Student: What is the target?

Tutor: It is a cytidine deaminase from Micrococcales, an enzyme that converts cytidine to uridine.

Student: These are the starting sequences.

Target: MNVDHPRDSAERSTDPAGGPSAEHEDLDFTGSLRLAPGGGSVDWDALHTQARIAMTKAYVPYSKYPVGAAGLLDTGSIVSGCNVENASYGLTLCAECTMVGQLQMSGGGRLVAFTCVNGDGEPITPCGRCRQLLHEFAAETLFIRTADGVTTLQDLLPQAFGPRDLED

Binder, a 67-residue minibinder: QMSPYEYLSRFYKKGVKKGNKKKFLKEIREFIAEREKRIEEEPDEDSEYNLNALRFMRSIADELEKQ

Co-folded model of the target and the binder:
């Protein structure tokens, strides 16, 4: 019923510039932002915007505390995620976890910048578990924007166990 | 060759991690200016990626300078 409401699903279009074939690649399936030519489009404001968008998609019926995360990869792509709660709380996925899922689905890369926001759109510092999760996918230096400014994951997690700890 | 993000990490570790934020800011801004000029003079298929990375590096420098 509702799907049929757009009665002009483009069969009548001879493909003018306003045709239904247009829209693509400004965002990927999960809301990632592609880099634009010649722009300063990738800055902390762009990441913050993507984190806020992701936050609005959160599934948080139990806590009512939505979180959105966004990260810049060294490939130039932006990835994002939101928390997804479960009635069995041990199965809850944090925003960083779902963002890492998108990271892998996007073809991989290393995180060079990250921010996450709460329901008011304010930057928050990732929790200890999520810092360890980010460490697995971080470039050598991962910059994180928090409420107190820009820092690095390495400063937030100086004793992190990670891939380098296994190189012996 | 090294990506812009690898240079960013190197500058950060040599400067900020050693307690010398002023050194980091000077070196990274000089690096950005030099690379933007090279790209403008000899653009290639990686120019867009590199310019966007340099702009992000500038945004990091700007935020750290305010702190």
């Amino acid at each position: 019923m509702n799907v049929d409401h757009p009665r002009d699903s483009a069969e009548r279009s001879t493909d003018p510039a306003g045709g239904p074939s247009a829209e693509h690649e400004d965002l990927d399936f999960t809301g990632s932002l592609r880099l634009a030519p010649g722009g300063g489009s990738v800055d902390w404001d762009a990441l913050h915007t993507q984190a806020r968008i992701a936050m609005t998609k959160a599934y948080v019926p139990y806590s009512k505390y939505p979180v959105g995360a966004a990260g810049l990869l060294d490939t130039g792509s932006i990835v994002s995620g939101c928390n997804v709660e479960n009635a069995s709380y041990g199965l809850t996925l944090c925003a960083e976890c779902t963002m890492v899922g998108q990271l892998q689905m996007s073809g991989g890369g290393r995180l060079v910048a990250f921010t996450c926001v709460n329901g008011d759109g304010e930057p928050i510092t990732p929790c200890g578990r999520c810092r360890q999760l980010l460490h697995e996918f971080a470039a050598e230096t991962l910059f994180i924007r928090t409420a107190d400014g820009v820092t690095t994951l390495q400063d937030l997690l100086p004793q992190a166990f990670g891939p380098r700890d296994l190189e012996d | 060759q090294m990506s812009p993000y690898e240079y960013l990490s190197r500058f950060y570790k040599k400067g900020v991690k050693k307690g010398n934020k002023k050194k980091f800011l000077k070196e990274i801004r000089e690096f950005i200016a030099e690379r933007e000029k090279r790209i403008e003079e000899e653009p290639d298929e990686d120019s867009e990626y590199n310019l966007n990375a340099l702009r992000f590096m500038r945004s990091i420098a700007d935020e750290l300078e305010k702190q």

Where does it sit?

Tutor: Binder helices 1 and 3 cover a hydrophobic patch around the target's Trp44, Leu72 and Phe143, bordered by acidic Glu140 and Asp155. All structures and outcomes here are computed, not measured.

Student: The first candidate is p.Tyr5Phe/p.Phe56His. Binder Tyr5, in helix 1, touches target Leu72, Asp74 and Val112; Phe56, in helix 3, touches target Val42, Asp43, Trp44, Leu72 and Ala113. How would this change the interaction?

Tutor: It is predicted to weaken it greatly, leaving no reliable placement. Polar histidine may suit that greasy patch poorly, but the lost tyrosine hydroxyl could also matter.

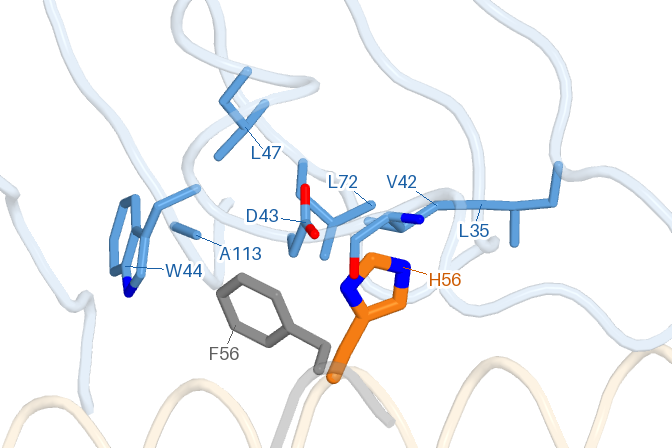
Close-up of p.Phe56His near target Val42, Trp44 and Leu72, with the old side chain gray, the new one orange and target residues blue. These views use one predicted model apiece and draw its polar contacts as dashes; the description keeps to bonds found in a majority of the models.

Student: Binder Ser9 hydrogen-bonds to target Thr141, while Tyr49 bonds to the target's Asp74 backbone and rests against Thr75 and Gly76. How does p.Ser9Trp/p.Tyr49Val stack up against the current lead, our starting design?

Tutor: Far behind in predicted binding, with no dependable pose. Tryptophan may crowd a small polar spot, and valine lacks tyrosine's reach and hydroxyl; either could be responsible.

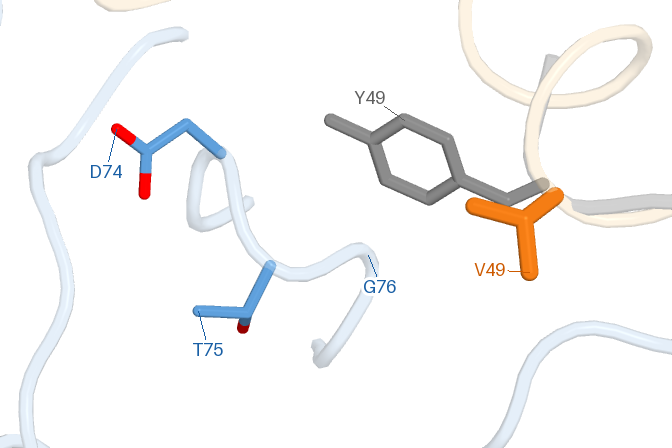
Close-up of p.Tyr49Val with target Asp74, Thr75 and Gly76.

Student: Binder Lys13 forms a salt bridge with target Glu140, and Leu64 touches target Val150. Is binding lower or higher after p.Lys13Glu/p.Leu64His?

Tutor: Much lower, the prediction says, and the arrangement is uncertain. Charge repulsion from Glu140 is plausible, though histidine also makes a hydrophobic contact more polar.

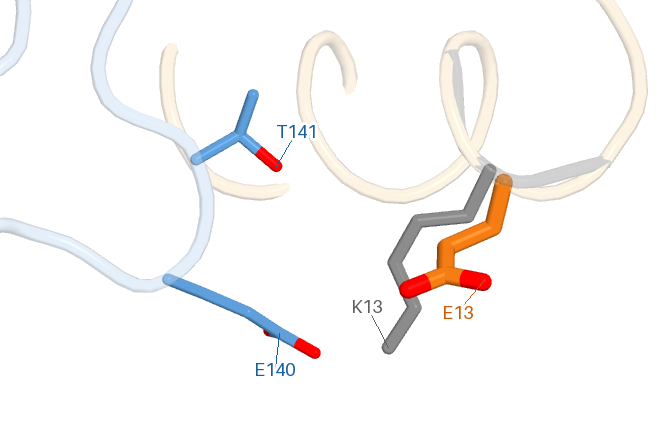
Close-up of p.Lys13Glu with target Glu140 and Thr141.

Student: Binder Tyr12 lies against target Phe143 and Thr152 and hydrogen-bonds to Asp155. What would p.Tyr12Val do?

Tutor: It would sharply weaken modelled binding, and no convincing complex emerges. Valine probably cannot replace either the ring's packing or the hydroxyl's bond.

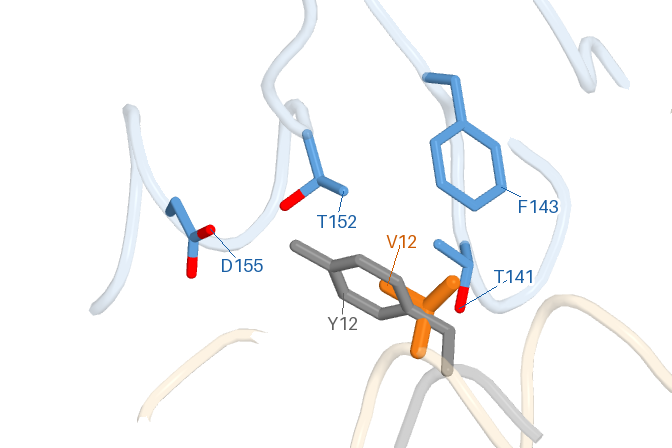
Close-up of p.Tyr12Val with target Phe143, Thr152 and Asp155.

Student: Binder Glu48, in helix 3, only grazes target Ala36. How does p.Glu48Val compare?

Tutor: Roughly level in predicted binding, so the current lead stays. Valine makes no lasting target contact, and there seems little contact to lose.

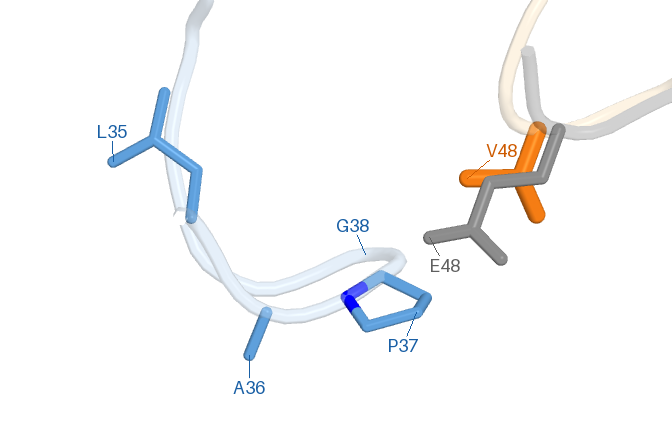
Close-up of p.Glu48Val with target Leu35, Ala36, Pro37 and Gly38.

Student: Binder Leu8 sits against target Phe143, and Leu64 against target Val150. Is affinity lower or higher with p.Leu8Tyr/p.Leu64Phe?

Tutor: Computed affinity is far lower, with no trustworthy pose. The rings may be too bulky for spaces that leucine fills, though their effects cannot be separated.

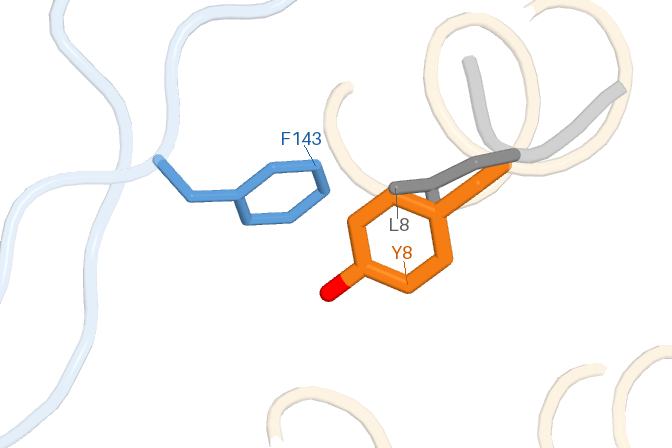
Close-up of p.Leu8Tyr with target Phe143.

Student: How would p.Lys13Arg/p.Phe56Met alter the interaction? It replaces the lysine paired with target Glu140 and the ring beside target Trp44 and Leu72.

Tutor: It is predicted to strengthen it, and this becomes the current lead. Arg13 keeps the salt bridge. Met56 retains the ring's partners, adds target Leu47 and makes a backbone-to-backbone hydrogen bond with target Val42. Binder Ser9 now touches target Glu140, and binder Ser59 bonds to the target's Trp44 backbone. Flexible methionine may let helix 3 settle closer, but arginine could contribute too.

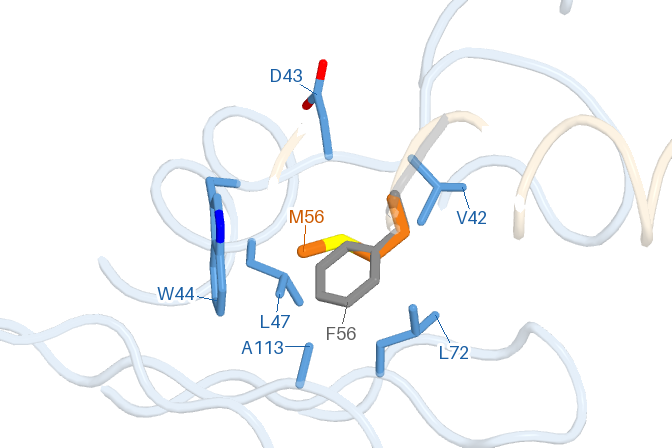
Close-up of p.Phe56Met with target Val42, Trp44, Leu47 and Leu72.

Student: With binder Met56 nestled among those target residues, where does p.Met56Asn stand?

Tutor: Far behind in modelled binding, without a reliable placement. Asparagine keeps the backbone atoms, so its short, polar side chain is the likely problem in these hydrophobic surroundings.

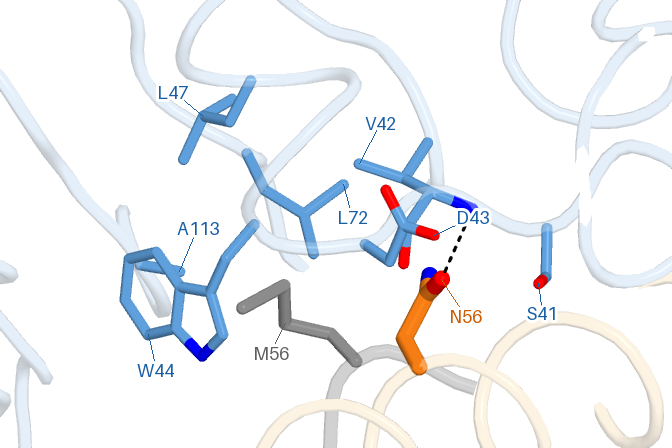
Close-up of p.Met56Asn with target Val42, Trp44, Leu47 and Leu72.

Student: Binder Leu8 still meets target Phe143, and Glu48 now brushes target Gly38. Does binding fall or rise with p.Leu8Tyr/p.Glu48Asp?

Tutor: It is expected to fall steeply, and the pose is uncertain. Both candidates carrying Tyr8 fare badly, suggesting crowding, but neither tests it alone.

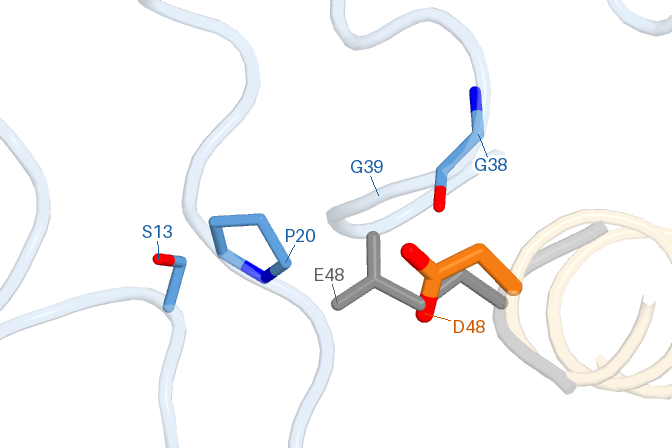
Close-up of p.Glu48Asp with target Gly38 and Gly39.

Student: Binder Leu51, in helix 3, has no consistent target contact. What would p.Leu51Tyr do to the interaction?

Tutor: It would strengthen predicted binding, so Tyr51 joins Arg13 and Met56 in the current lead. The tyrosine just skims target Gly38, the pose shifts, and binder Tyr12 gains contact with target Thr141. The benefit may be indirect, since so light a touch hardly explains it.

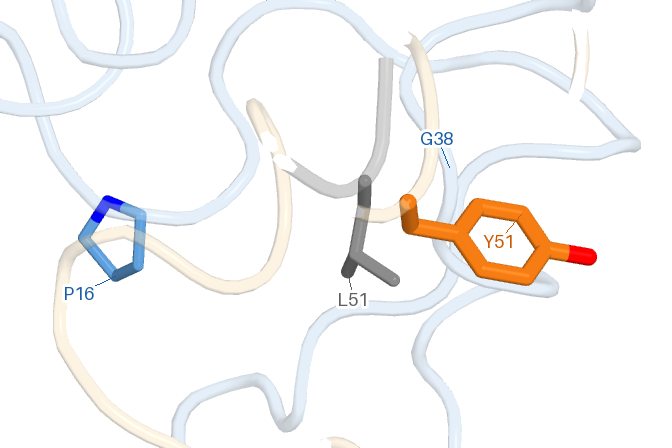
Close-up of p.Leu51Tyr with target Pro16 and Gly38.

Student: Binder Glu48 now makes no regular target contact. How does p.Glu48Leu measure up?

Tutor: Far behind in computed binding, with no credible pose. The contacts do not explain this, and valine's tolerance here, albeit in the starting design, argues against simply blaming lost charge.

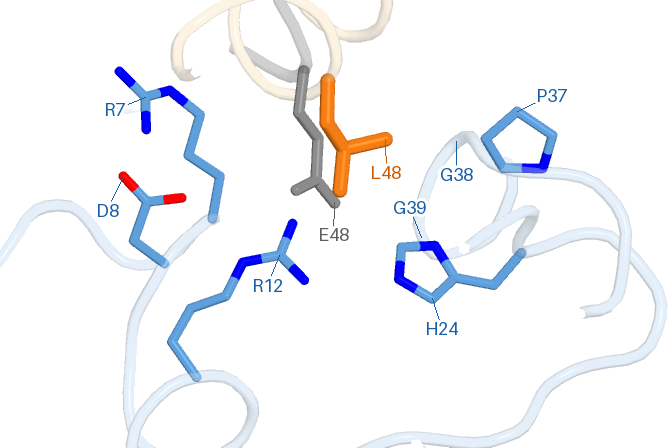
Close-up of p.Glu48Leu with target Arg7, Arg12 and Gly38.

Student: At that same contact-free glutamate, is binding lower or higher after p.Glu48Met?

Tutor: Lower in the prediction, though less drastically than with leucine. The pose moves and methionine faintly touches target Ser32, which offers no clear explanation. Glu48 stays.

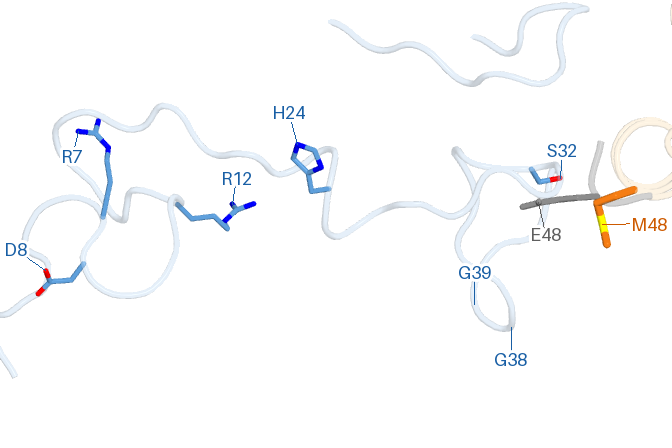
Close-up of p.Glu48Met with target Arg12, Ser32 and Gly38.

Student: Binder Tyr12 touches target Thr141, Phe143 and Thr152 and bonds to Asp155, while Glu45, in a binder loop, has no stable partner. What effect would p.Tyr12Phe/p.Glu45Phe have?

Tutor: It would greatly weaken predicted binding, leaving the placement in doubt. Phe12 cannot hydrogen-bond to Asp155, but the hydrophobic loop substitution may also hurt.

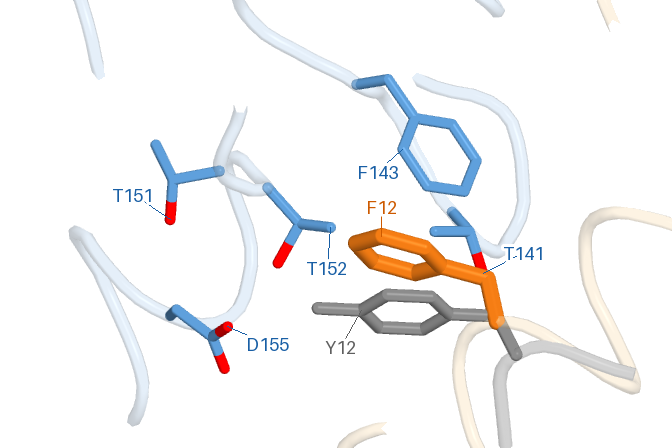
Close-up of p.Tyr12Phe with target Phe143, Thr152 and Asp155.

Student: Binder Tyr5 covers target Leu72, Asp74 and Val112, and Ile60 meets target Trp44 and Phe143. Where does p.Tyr5Glu/p.Ile60Val place?

Tutor: Far behind on expected binding, with no settled pose. Glutamate brings negative charge near Asp74, and valine shortens a central hydrophobic contact. Either might do the damage.

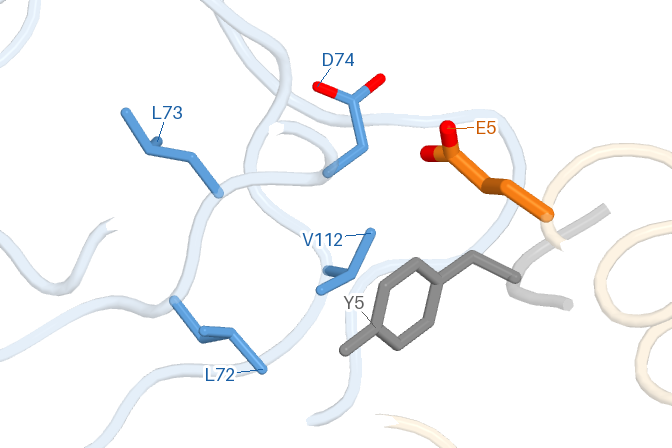
Close-up of p.Tyr5Glu with target Leu72, Asp74 and Val112.

Student: Binder Arg13 pairs with target Glu140, and Met56 reaches from target Val42 to Leu47 and Leu72. Is binding lower or higher after p.Arg13Ser/p.Met56Phe?

Tutor: Much lower, as modelled. Ser13 has no persistent contact, and in a shifted pose Phe56 keeps only target Trp44, Leu72 and Ala113. Binder Arg55 gains contact with target Ser41, but binder Tyr12 loses target Thr141 and binder Ser59 loses its bond to target Trp44. The missing salt bridge and the rigid ring could both contribute.

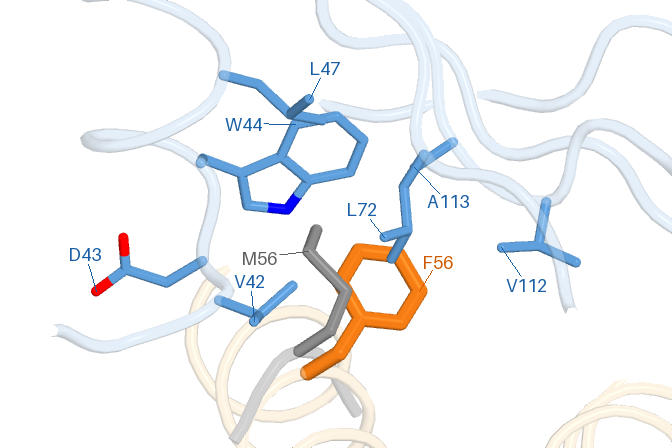
Close-up of p.Met56Phe with target Val42, Trp44, Leu72 and Ala113.

Student: Binder Leu8 contacts target Phe143, while terminal Gln67 touches target Gly149 and Val150 and bonds to the latter's backbone. How would p.Leu8Phe/p.Gln67Ile affect things?

Tutor: Predicted binding weakens severely, and no pose is dependable. Another ring at position 8 may crowd the interface, but isoleucine also removes a hydrogen-bonding side chain.

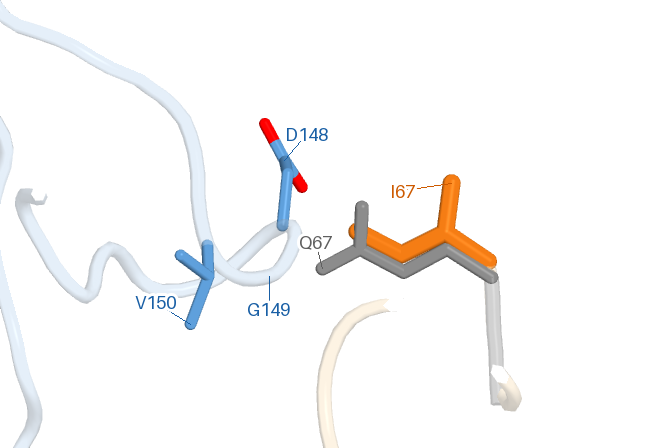
Close-up of p.Gln67Ile with target Asp148, Gly149 and Val150.

Student: Back at binder Tyr12, which spans target Phe143 and Asp155, how does p.Tyr12His compare with the current lead?

Tutor: Far behind in computed binding, with an unreliable pose. Histidine is aromatic and can hydrogen-bond, but it is shorter. Together with valine and phenylalanine, it suggests that both tyrosine's length and its hydroxyl matter.

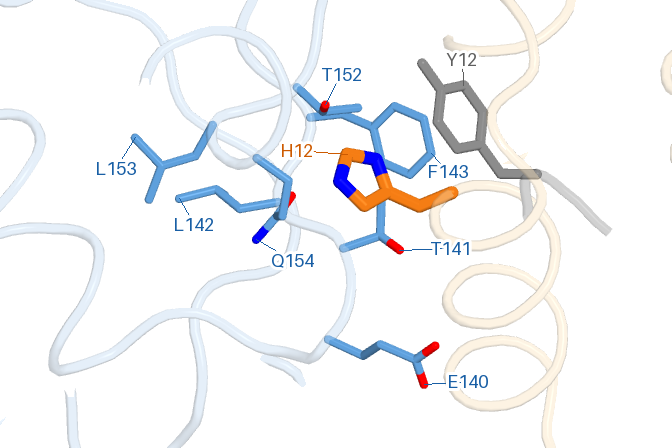
Close-up of p.Tyr12His with target Thr141, Phe143 and Thr152.

Student: Which design is best overall?

Tutor: The one carrying p.Lys13Arg/p.Leu51Tyr/p.Phe56Met. Its predicted binding is far better than the start's, and its interface is modelled with confidence.

Its sequence is: QMSPYEYLSRFYRKGVKKGNKKKFLKEIREFIAEREKRIEEEPDEDSEYNYNALRMMRSIADELEKQ

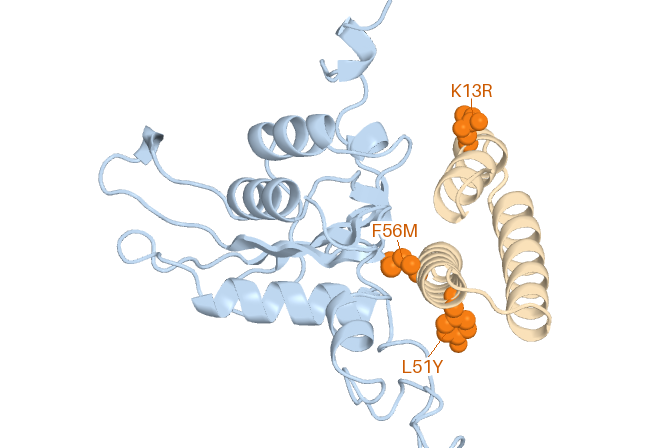
The whole final complex, with the target pale blue, the binder pale orange and side chains that differ from the start as orange spheres.

Student: So what does this target want from a binder?

Tutor: The predictions favor a close-fitting hydrophobic center: flexible Met56 against target Val42, Trp44, Leu47 and Leu72, with Ile60 and Leu8 against target Phe143. Binder Tyr12 supplies both a ring and a hydroxyl that reaches target Asp155. Binder Tyr5 and Tyr49 flank target Asp74, and Leu64 and Gln67 meet target Val150.

Around the rim, the favored design has complementary charges: binder Arg13, Lys17 and Glu63 pair with target Glu140, Asp155 and Arg145, respectively. Binder Ser9, Arg55 and Ser59 add hydrogen bonds, and Tyr51 helps despite making little contact.

The predictions argue against a short polar residue at binder position 56, smaller residues at 12, and leucine or methionine at 48. Rings at 8 and loss of positive charge at 13 also look unfavorable, though that evidence comes only from paired substitutions.